# A minibinder for an Arcobacteraceae response regulator

The target is a DNA-binding response regulator from Arcobacteraceae. Its binding site combines helices and adjoining loops into a largely hydrophobic surface bordered by charged residues.

Target sequence: MDILKSLTILYAEDDLVIQESTSRILKMFFKEVFIANNGNEAIETYQRYKPNILMLDYVMPNLDGYQTAKLIREINKKIPIILVSTYTDKDKLLNAIELNLIRYIEKPILYDDLMNVFNSVISSLEENNLLQIKLDEDVFYSFITKKIIKMNEEIFLTKNEILFLELLLSKANLLVSKELIETNVFEEPVDENTIRNMVYRLRKKLDSKIIVTVKDLGYLIKS

The starting design is a 64-residue minibinder that meets this site mainly through its second and third helices.

Starting sequence: SRRSRRRRRRRSEMRIEEVRKMLKEEYSDDWLNFFDLFLEVAKKRGIDPEEAIADFLLYLEAYR

In silico complex, binder last:
């Protein structure tokens, strides 16, 4: 779940009511949701913003979701693509297999579909080494191995350091309060020295000033 | 204030229970589980429960 807040998704949907309602749902899980009203706009948006994941409605005017996915597969064999449809049939399933899509889902997307999508997306990104982000010059974080990578050296993190770093990344450039840290990292109230010591250790491992203390309020990570 | 935050929290908890009852009685376990997941994620991210409820209900309404 938390890894999705570091990922961006392109959502292509021509029905504005469905688009608005679904985009609000997706914004709860993902870092950013890019919207496209049709297949042509989806390709433009894909090229401009380079999202991590595509979710395409199957039926759209002009260029539909299948044709859009087919064109994107010509230039990116690895990006997770999800097709969504009002109903499924045999021909649509065969098309999904042909294009190596992550999922083909009936609308509305609910709990079971979401869990399956999230697991499939994460597995696909892991398999293709797409879950690594740049934190600073020559400093990277792998969501797969949960390690910092500096100049080809892998640096191990403790469980609490991983949870804290991923919490900061999910709210990049935004304040992360002591309460959020206690809830998401420790699952209980902790004394301020506990938090400071964890932050000190993580800063040393990063050897970077990207984690900023906001006096008396909390911490943030600059992106 | 602390008193204002406690009153708002109680109102949100009552709203949440009302929505859960409606989903259980009129929709499905899939919808109920999704609502619970959505609120859990919202809480983890410090999102106002009333905002999360509104976004979820907008989604539910779109598929009514």
């Amino acid at each position: 779940m938390d890894i999705l807040k570091s990922l961006t998704i392109l959502y292509a949907e021509d029905d504005l009511v469905i688009q608005e309602s679904t985009s609000r749902i997706l914004k709860m899980f993902f870092k950013e949701v890019f919207i496209a009203n049709n297949g042509n706009e989806a390709i433009e948006t894909y090229q401009r913003y380079k999202p991590n994941i595509l979710m395409l409605d199957y039926v759209m005017p002009n260029l539909d979701g299948y044709q859009t996915a087919k064109l994107i597969r010509e230039i990116n064999k690895k990006i997770p693509i999800i097709l969504v449809s009002t109903y499924t049939d045999k021909d649509k399933l065969l098309n999904a297999i042909e294009l190596n899509l992550i999922r083909y889902i009936e609308k509305p997307i609910l709990y079971d579909d979401l869990m399956n999508v999230f697991n499939s997306v994460i597995s696909s990104l892991e398999e293709n080494n797409l879950l690594q982000i740049k934190l600073d010059e020559d400093v990277f974080y792998s969501f797969i191995t949960k390690k910092i990578i500096k100049m080809n050296e892998e640096i191990f993190l403790t469980k609490n350091e991983i949870l804290f770093l991923e919490l900061l990344l999910s709210k990049a450039n935004l304040l992360v309060s002591k309460e959020l840290i206690e809830t998401n990292v420790f699952e209980e109230p902790v004394d301020e020295n506990t938090i400071r010591n964890m932050v000190y250790r993580l800063r040393k491992k990063l050897d970077s000033k990207i984690i900023v203390t906001v006096k008396d309020l909390g911490y943030l990570i600059k992106s | 204030s602390r008193r204002s935050r406690r009153r708002r929290r109680r109102r949100s908890e009552m709203r949440i229970e009302e929505v859960r009852k409606m989903l259980k009685e009129e929709y499905s376990d899939d919808w109920l589980n999704f609502f619970d997941l959505f609120l859990e994620v919202a809480k983890k991210r410090g999102i106002d429960p009333e905002e999360a409820i509104a976004d979820f209900l907008l989604y539910l309404e779109a598929y009514r």

All structures and binding outcomes here come from computation, not measurement. Each mutant is made from the best design so far and compared with it.

## The third helix and its neighbors

The first mutant combines F56Y and Y63W. Binder Phe56 only grazes target Ile25, while binder Tyr63 rests against target Ile18, Lys107 and Pro108. The pair is predicted to bind much more weakly. Trp63 keeps the same partners, Tyr56 makes no lasting contact, and binder Phe34 loses target Leu110. These small changes do not readily explain so large a drop.

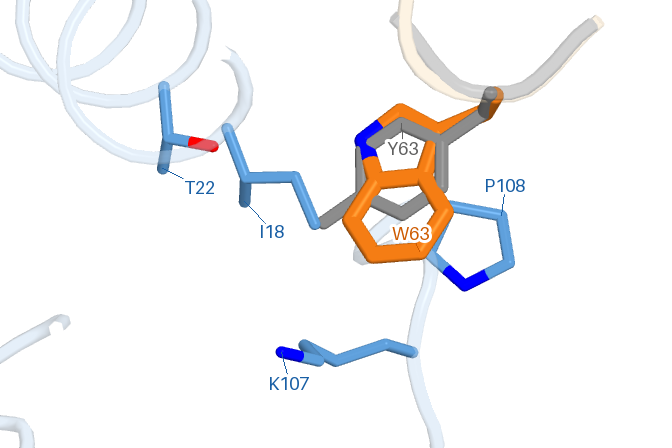
Y63W beside target Ile18, Lys107 and Pro108, with the old side chain gray, the new one orange and target residues blue. These views use one predicted model apiece and draw its polar contacts as dashes; the text follows the consensus of the predictions, so the two can differ.

Next, Y63W joins K44L, L58V and Y59L. Binder Lys44 forms a salt bridge with target Asp2 and touches Asn184, and binder Leu58 meets target Ser21 and Arg24. Binder Tyr59 lies against target Ser21, Thr22 and Ile25 and hydrogen-bonds to the Ile109 backbone. The mutant underperforms badly in silico. No reliable binding mode emerges, and losing the tyrosine's hydrogen bond is one possible cause.

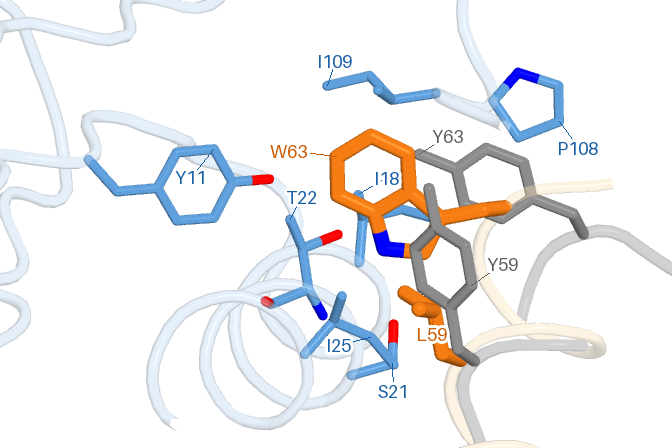
Y63W and Y59L laid onto the earlier pose, near target Ile18, Ile25 and Ile109.

V41A and Y59F trim a valine that touches target Met28 and Phe29 and remove the hydroxyl from binder Tyr59. Together they are expected to reduce affinity sharply. The binder's placement becomes uncertain, which could reflect the missing hydrogen bond, thinner hydrophobic packing or both.

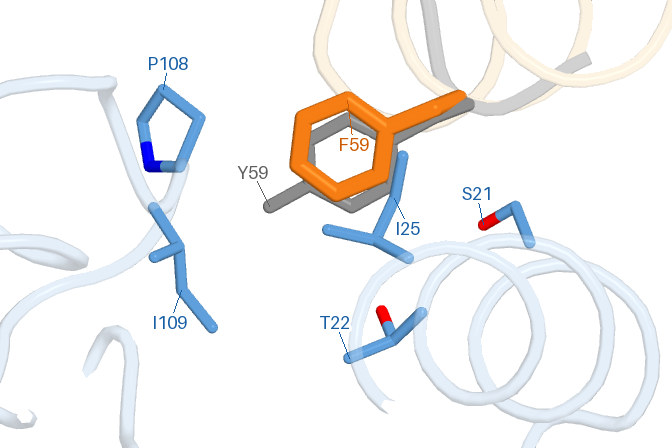
Y59F beside target Ser21, Thr22, Ile25 and Ile109.

## The surface around target Met28 and Phe29

F38H and L58Q make two positions more polar. Binder Phe38 covers target Ile25, Met28 and Phe29, and binder Leu58 sits by target Ser21 and Arg24. The modelled interaction gets weaker. His38 keeps target Met28 and hydrogen-bonds to Tyr111 but leaves Ile25 and Phe29, while Gln58 hydrogen-bonds to target Arg24. Binder Phe34 also loses target Phe29, so the new polar bonds may not repay the lost packing.

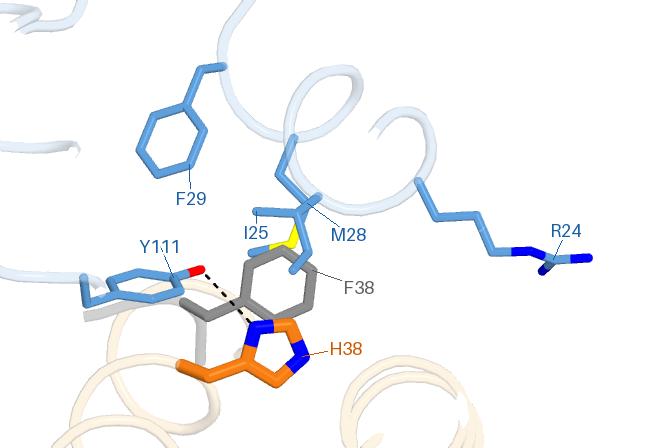
F38H among target Ile25, Met28, Phe29 and Tyr111.

L37K and A52Q replace a leucine touching target Met1, Phe29 and Tyr111 and an alanine with no regular target partner. This mutant is predicted to bind far worse. Gln52 reaches target Met28, but Lys37 retains only target Tyr111, and binder Asn33 and Phe34 lose contacts too. A charge is probably unwelcome on this hydrophobic patch.

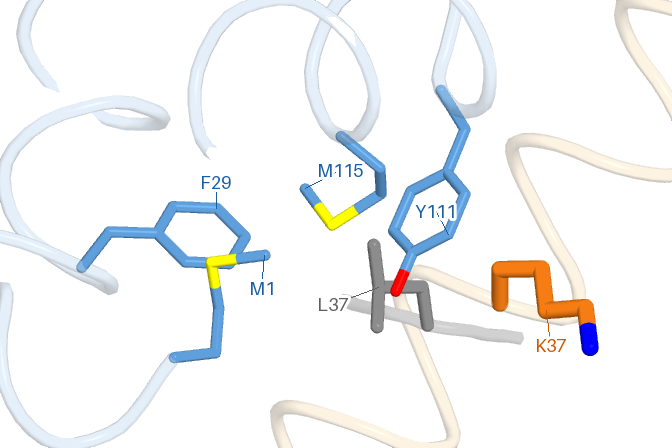
L37K beside target Met1, Phe29 and Tyr111.

Another mutant carries L37A, A42L, L58I and Y63D. Binder Leu37 and Ala42 touch target Phe29 and Met28 respectively, while binder Leu58 and Tyr63 reach target Arg24 and Pro108. The modelled interaction becomes much weaker, with no dependable pose. Lost packing at binder positions 37 and 63 or crowding at 42 could be responsible.

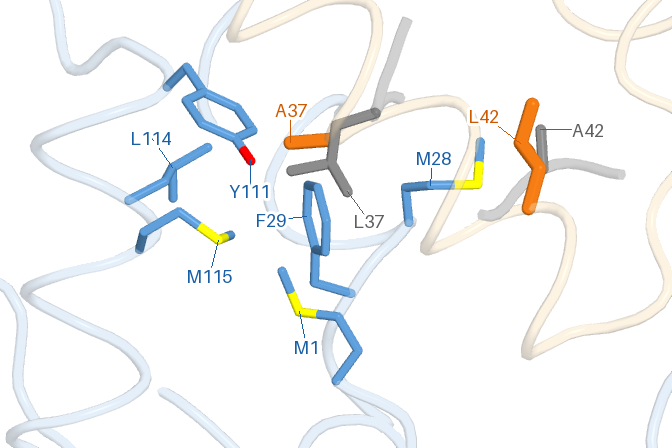
L37A and A42L overlaid on the earlier pose, near target Met28, Phe29 and Tyr111.

V41K, R45H, D55L and Y59F span both contact helices. Binder Val41 touches target Met28 and Phe29, whose backbone accepts hydrogen bonds from binder Arg45. Binder Asp55 pairs with target Arg24, and binder Tyr59 bonds to target Ile109. These swaps are expected to reduce affinity greatly. The complex is poorly defined, plausibly because several polar links are disrupted as a charge enters the hydrophobic face.

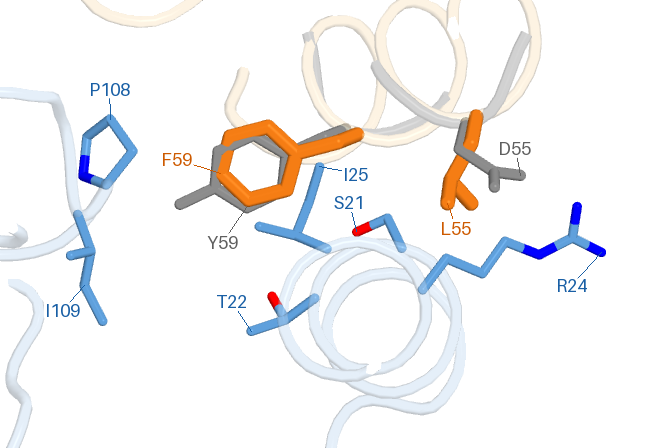
Y59F and D55L placed on the earlier pose, near target Arg24, Ile25 and Ile109.

## The second helix and the edges of the site

F34M and Y59H alter two aromatic residues. Binder Phe34 nestles among target Ile25, Phe29, Leu110, Tyr111 and Leu114, and binder Tyr59 reaches the target Ile109 backbone. Predicted binding is far weaker, and no clear pose results. Histidine may be too short to reproduce the tyrosine's bond, though the methionine could also contribute.

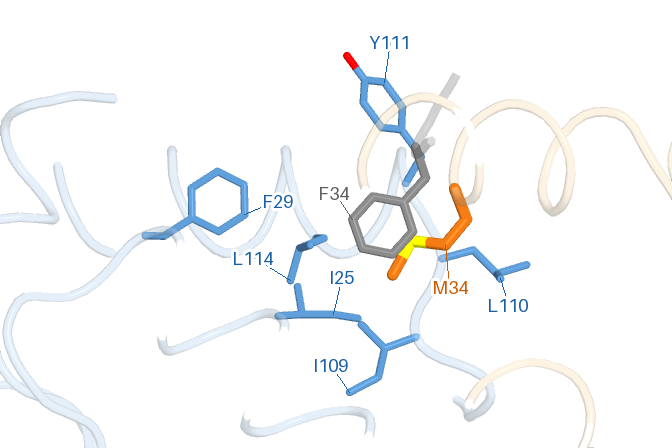
F34M among target Ile25, Phe29, Leu110 and Tyr111.

W31T and R45V lie far apart on the second helix. Binder Trp31 covers target Pro108 and Leu110, while binder Arg45 bonds to the backbone of target Met28 and Phe29, close to the like-charged Lys5. The mutant underperforms by a wide margin in silico. Its position is unresolved, but any relief from repulsion seems outweighed by what the shorter side chains give up.

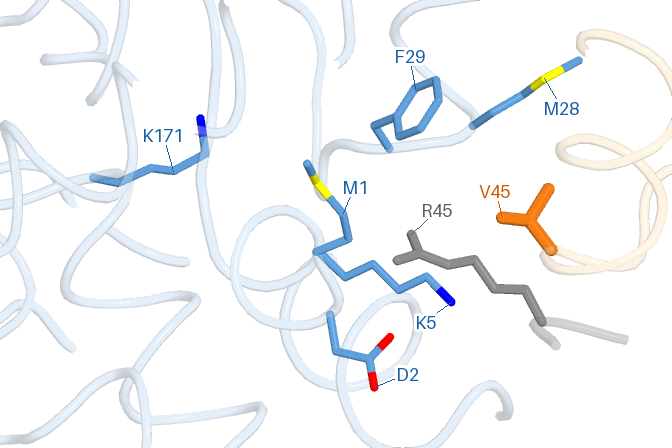
R45V near target Lys5, Met28 and Phe29.

D30E, V41I, K44E and Y63F combine conservative swaps with a charge reversal. Binder Asp30 touches target Leu110 near Asp112, and binder Val41, Lys44 and Tyr63 engage target Phe29, Asp2 and Pro108 respectively. The combination is predicted to bind worse. Glu30, Ile41 and Phe63 keep their predecessors' partners, but Glu44 faces target Asp2 with a like charge. That repulsion is a likely cost, alongside contacts lost by binder Phe34, Leu37 and Phe38.

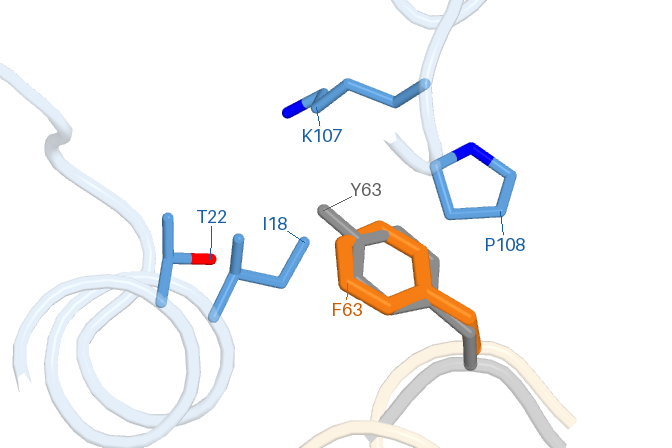
Y63F beside target Ile18, Lys107 and Pro108.

F34I and R45Y replace the ring between target Phe29 and Leu110 and the arginine that bonds to the target backbone. The modelled interaction weakens greatly, leaving no trustworthy pose. Tyrosine probably cannot reproduce arginine's hydrogen bonds, and the beta-branched isoleucine may fit the helix poorly.

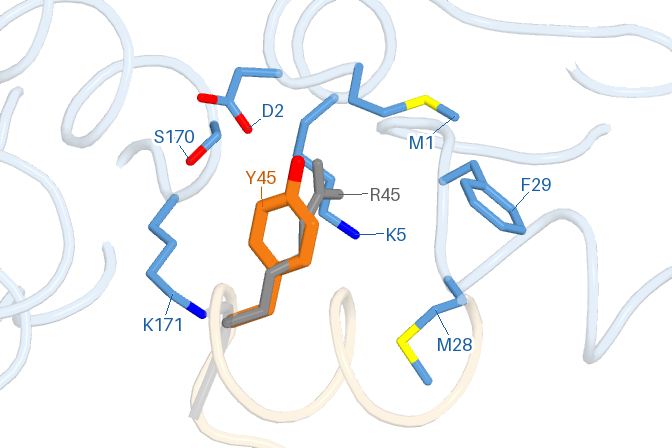
R45Y laid onto the earlier pose, near target Lys5, Met28 and Phe29.

F34G, F38A, R45S and Y63K remove both rings touching target Ile25 and Phe29, the arginine bonded to target Met28, and the ring on target Pro108. The mutant is predicted to bind far more weakly. It has no settled orientation, presumably because so much packing surface is gone, and glycine may also loosen the helix.

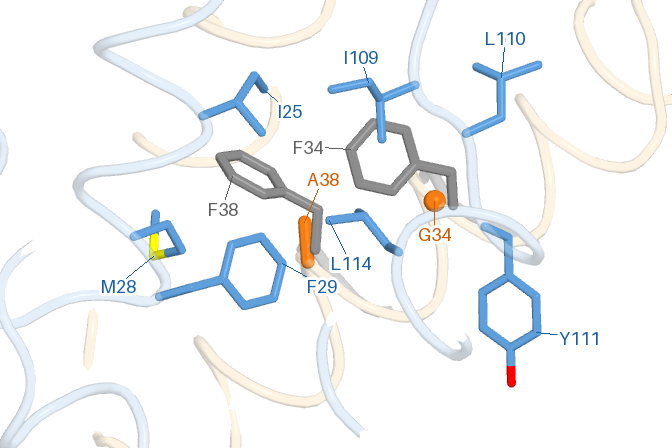
F34G and F38A overlaid on the earlier pose, near target Ile25, Met28, Phe29 and Tyr111.

F34L and L37Y exchange the ring and the leucine at two positions that both touch target Phe29 and Tyr111. This mutant outperforms the starting design in silico and becomes the best design so far, so both swaps carry forward. Leu34 keeps target Leu110 and Tyr111, while Tyr37 holds target Phe29 and Tyr111 and trades Met1 for Met115. The new ring may compensate for the smaller Leu34, although neither swap is tested alone.

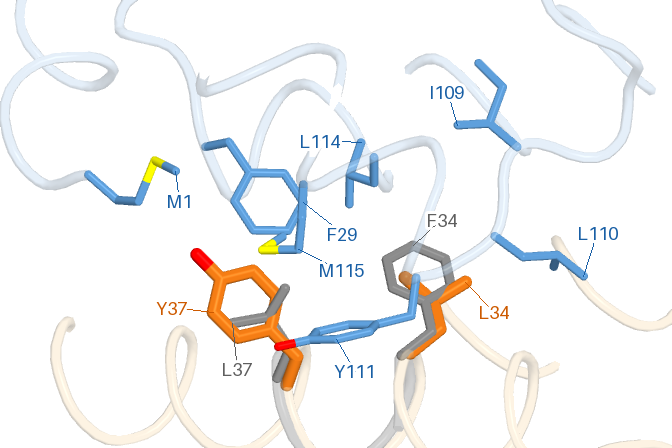
F34L and L37Y among target Phe29, Leu110, Tyr111 and Met115.

## The target's Pro108 loop and the charged rim

L34Q and Y59K put polar side chains where binder Leu34 touches target Leu110 and Tyr111 and binder Tyr59 lies between target Ile25 and Pro108. They are expected to reduce affinity severely. No convincing complex forms in the model, perhaps because burying an amide and a charge is costly and the tyrosine's backbone bond is gone.

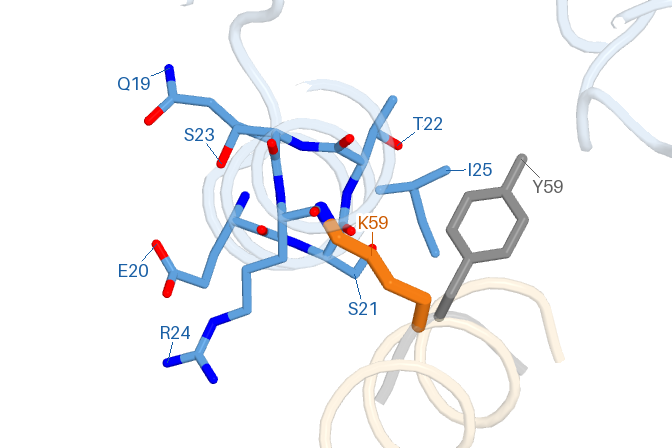
Y59K placed on the earlier pose, near target Ser21, Thr22 and Ile25.

K44N and Y63K replace the lysine paired with target Asp2 and the ring on target Ile18, Lys107 and Pro108. Binding is predicted to be much worse, and the pose is uncertain. Besides the lost salt bridge and ring, repulsion between binder Lys63 and target Lys107 may contribute.

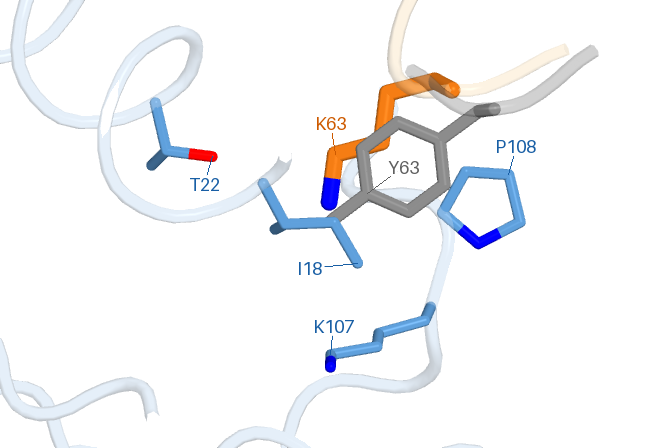
Y63K beside target Ile18, Lys107 and Pro108.

D30Q, F38I, L58D and Y63F come together next. In the best design so far, binder Asp30 touches target Leu110 and bonds to the backbone of Tyr111 and Asp112, close to the latter's negative charge. Binder Phe38 covers target Ile25, Met28 and Phe29, binder Leu58 meets target Ser21 and Arg24, and binder Tyr63 rests on target Pro108. The mutant is predicted to bind more tightly, and all four swaps are kept.

Gln30 hydrogen-bonds to both the side chain and backbone of target Asp112, and Asp58 forms a salt bridge with target Arg24. Ile38 retains target Ile25 and Met28, and Phe63 keeps the tyrosine's partners. Binder Tyr37 gains target Leu114, while binder Val41 and Ala42 leave target Met28. Better charge matching is a plausible explanation, though no single swap can take the credit.

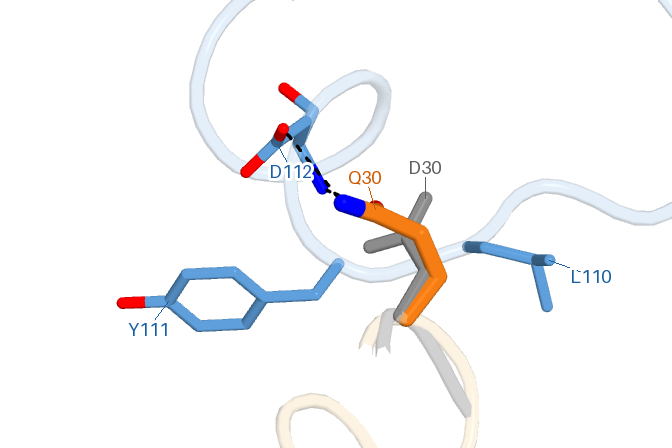
D30Q beside target Leu110, Tyr111 and Asp112.

## The whole interface

The best design overall carries D30Q, F34L, L37Y, F38I, L58D and Y63F. It is predicted to bind far better than the starting design, with a confidently modelled interface.

Final sequence: SRRSRRRRRRRSEMRIEEVRKMLKEEYSDQWLNLFDYILEVAKKRGIDPEEAIADFLDYLEAFR

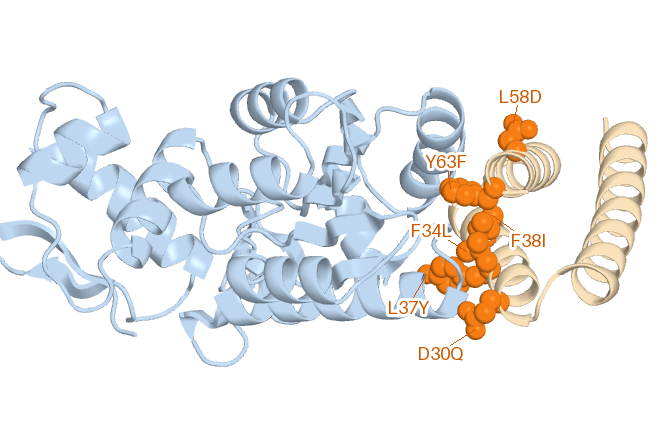
The final complex, with the target pale blue, the binder pale orange and side chains that differ from the start as orange spheres.

The predictions favor a hydrophobic second helix, with binder Trp31, Leu34, Tyr37, Ile38 and Val41 covering the surface around target Ile25, Phe29, Leu110 and Tyr111. Rings are not required at binder positions 34 and 38. Hydrophobicity alone is no guarantee, however, since mutants with methionine or isoleucine at 34 underperform in silico alongside other swaps.

They also favor keeping binder Tyr59 and Arg45, which hydrogen-bond to the target backbone. Every mutant replacing either loses a reliable pose, although each carries other changes. At the rim, the preferred combination is a neutral glutamine at binder position 30 facing target Asp112, aspartates at 55 and 58 facing target Arg24, and phenylalanine or tyrosine at 63 against target Ile18 and Pro108.

The computed results argue against charged or very small residues in the hydrophobic center, glutamine at binder position 34, histidine at 38, an acid at 44, and tryptophan or a charge at 63. Because every swap is tested in company, these preferences are inferences from combinations.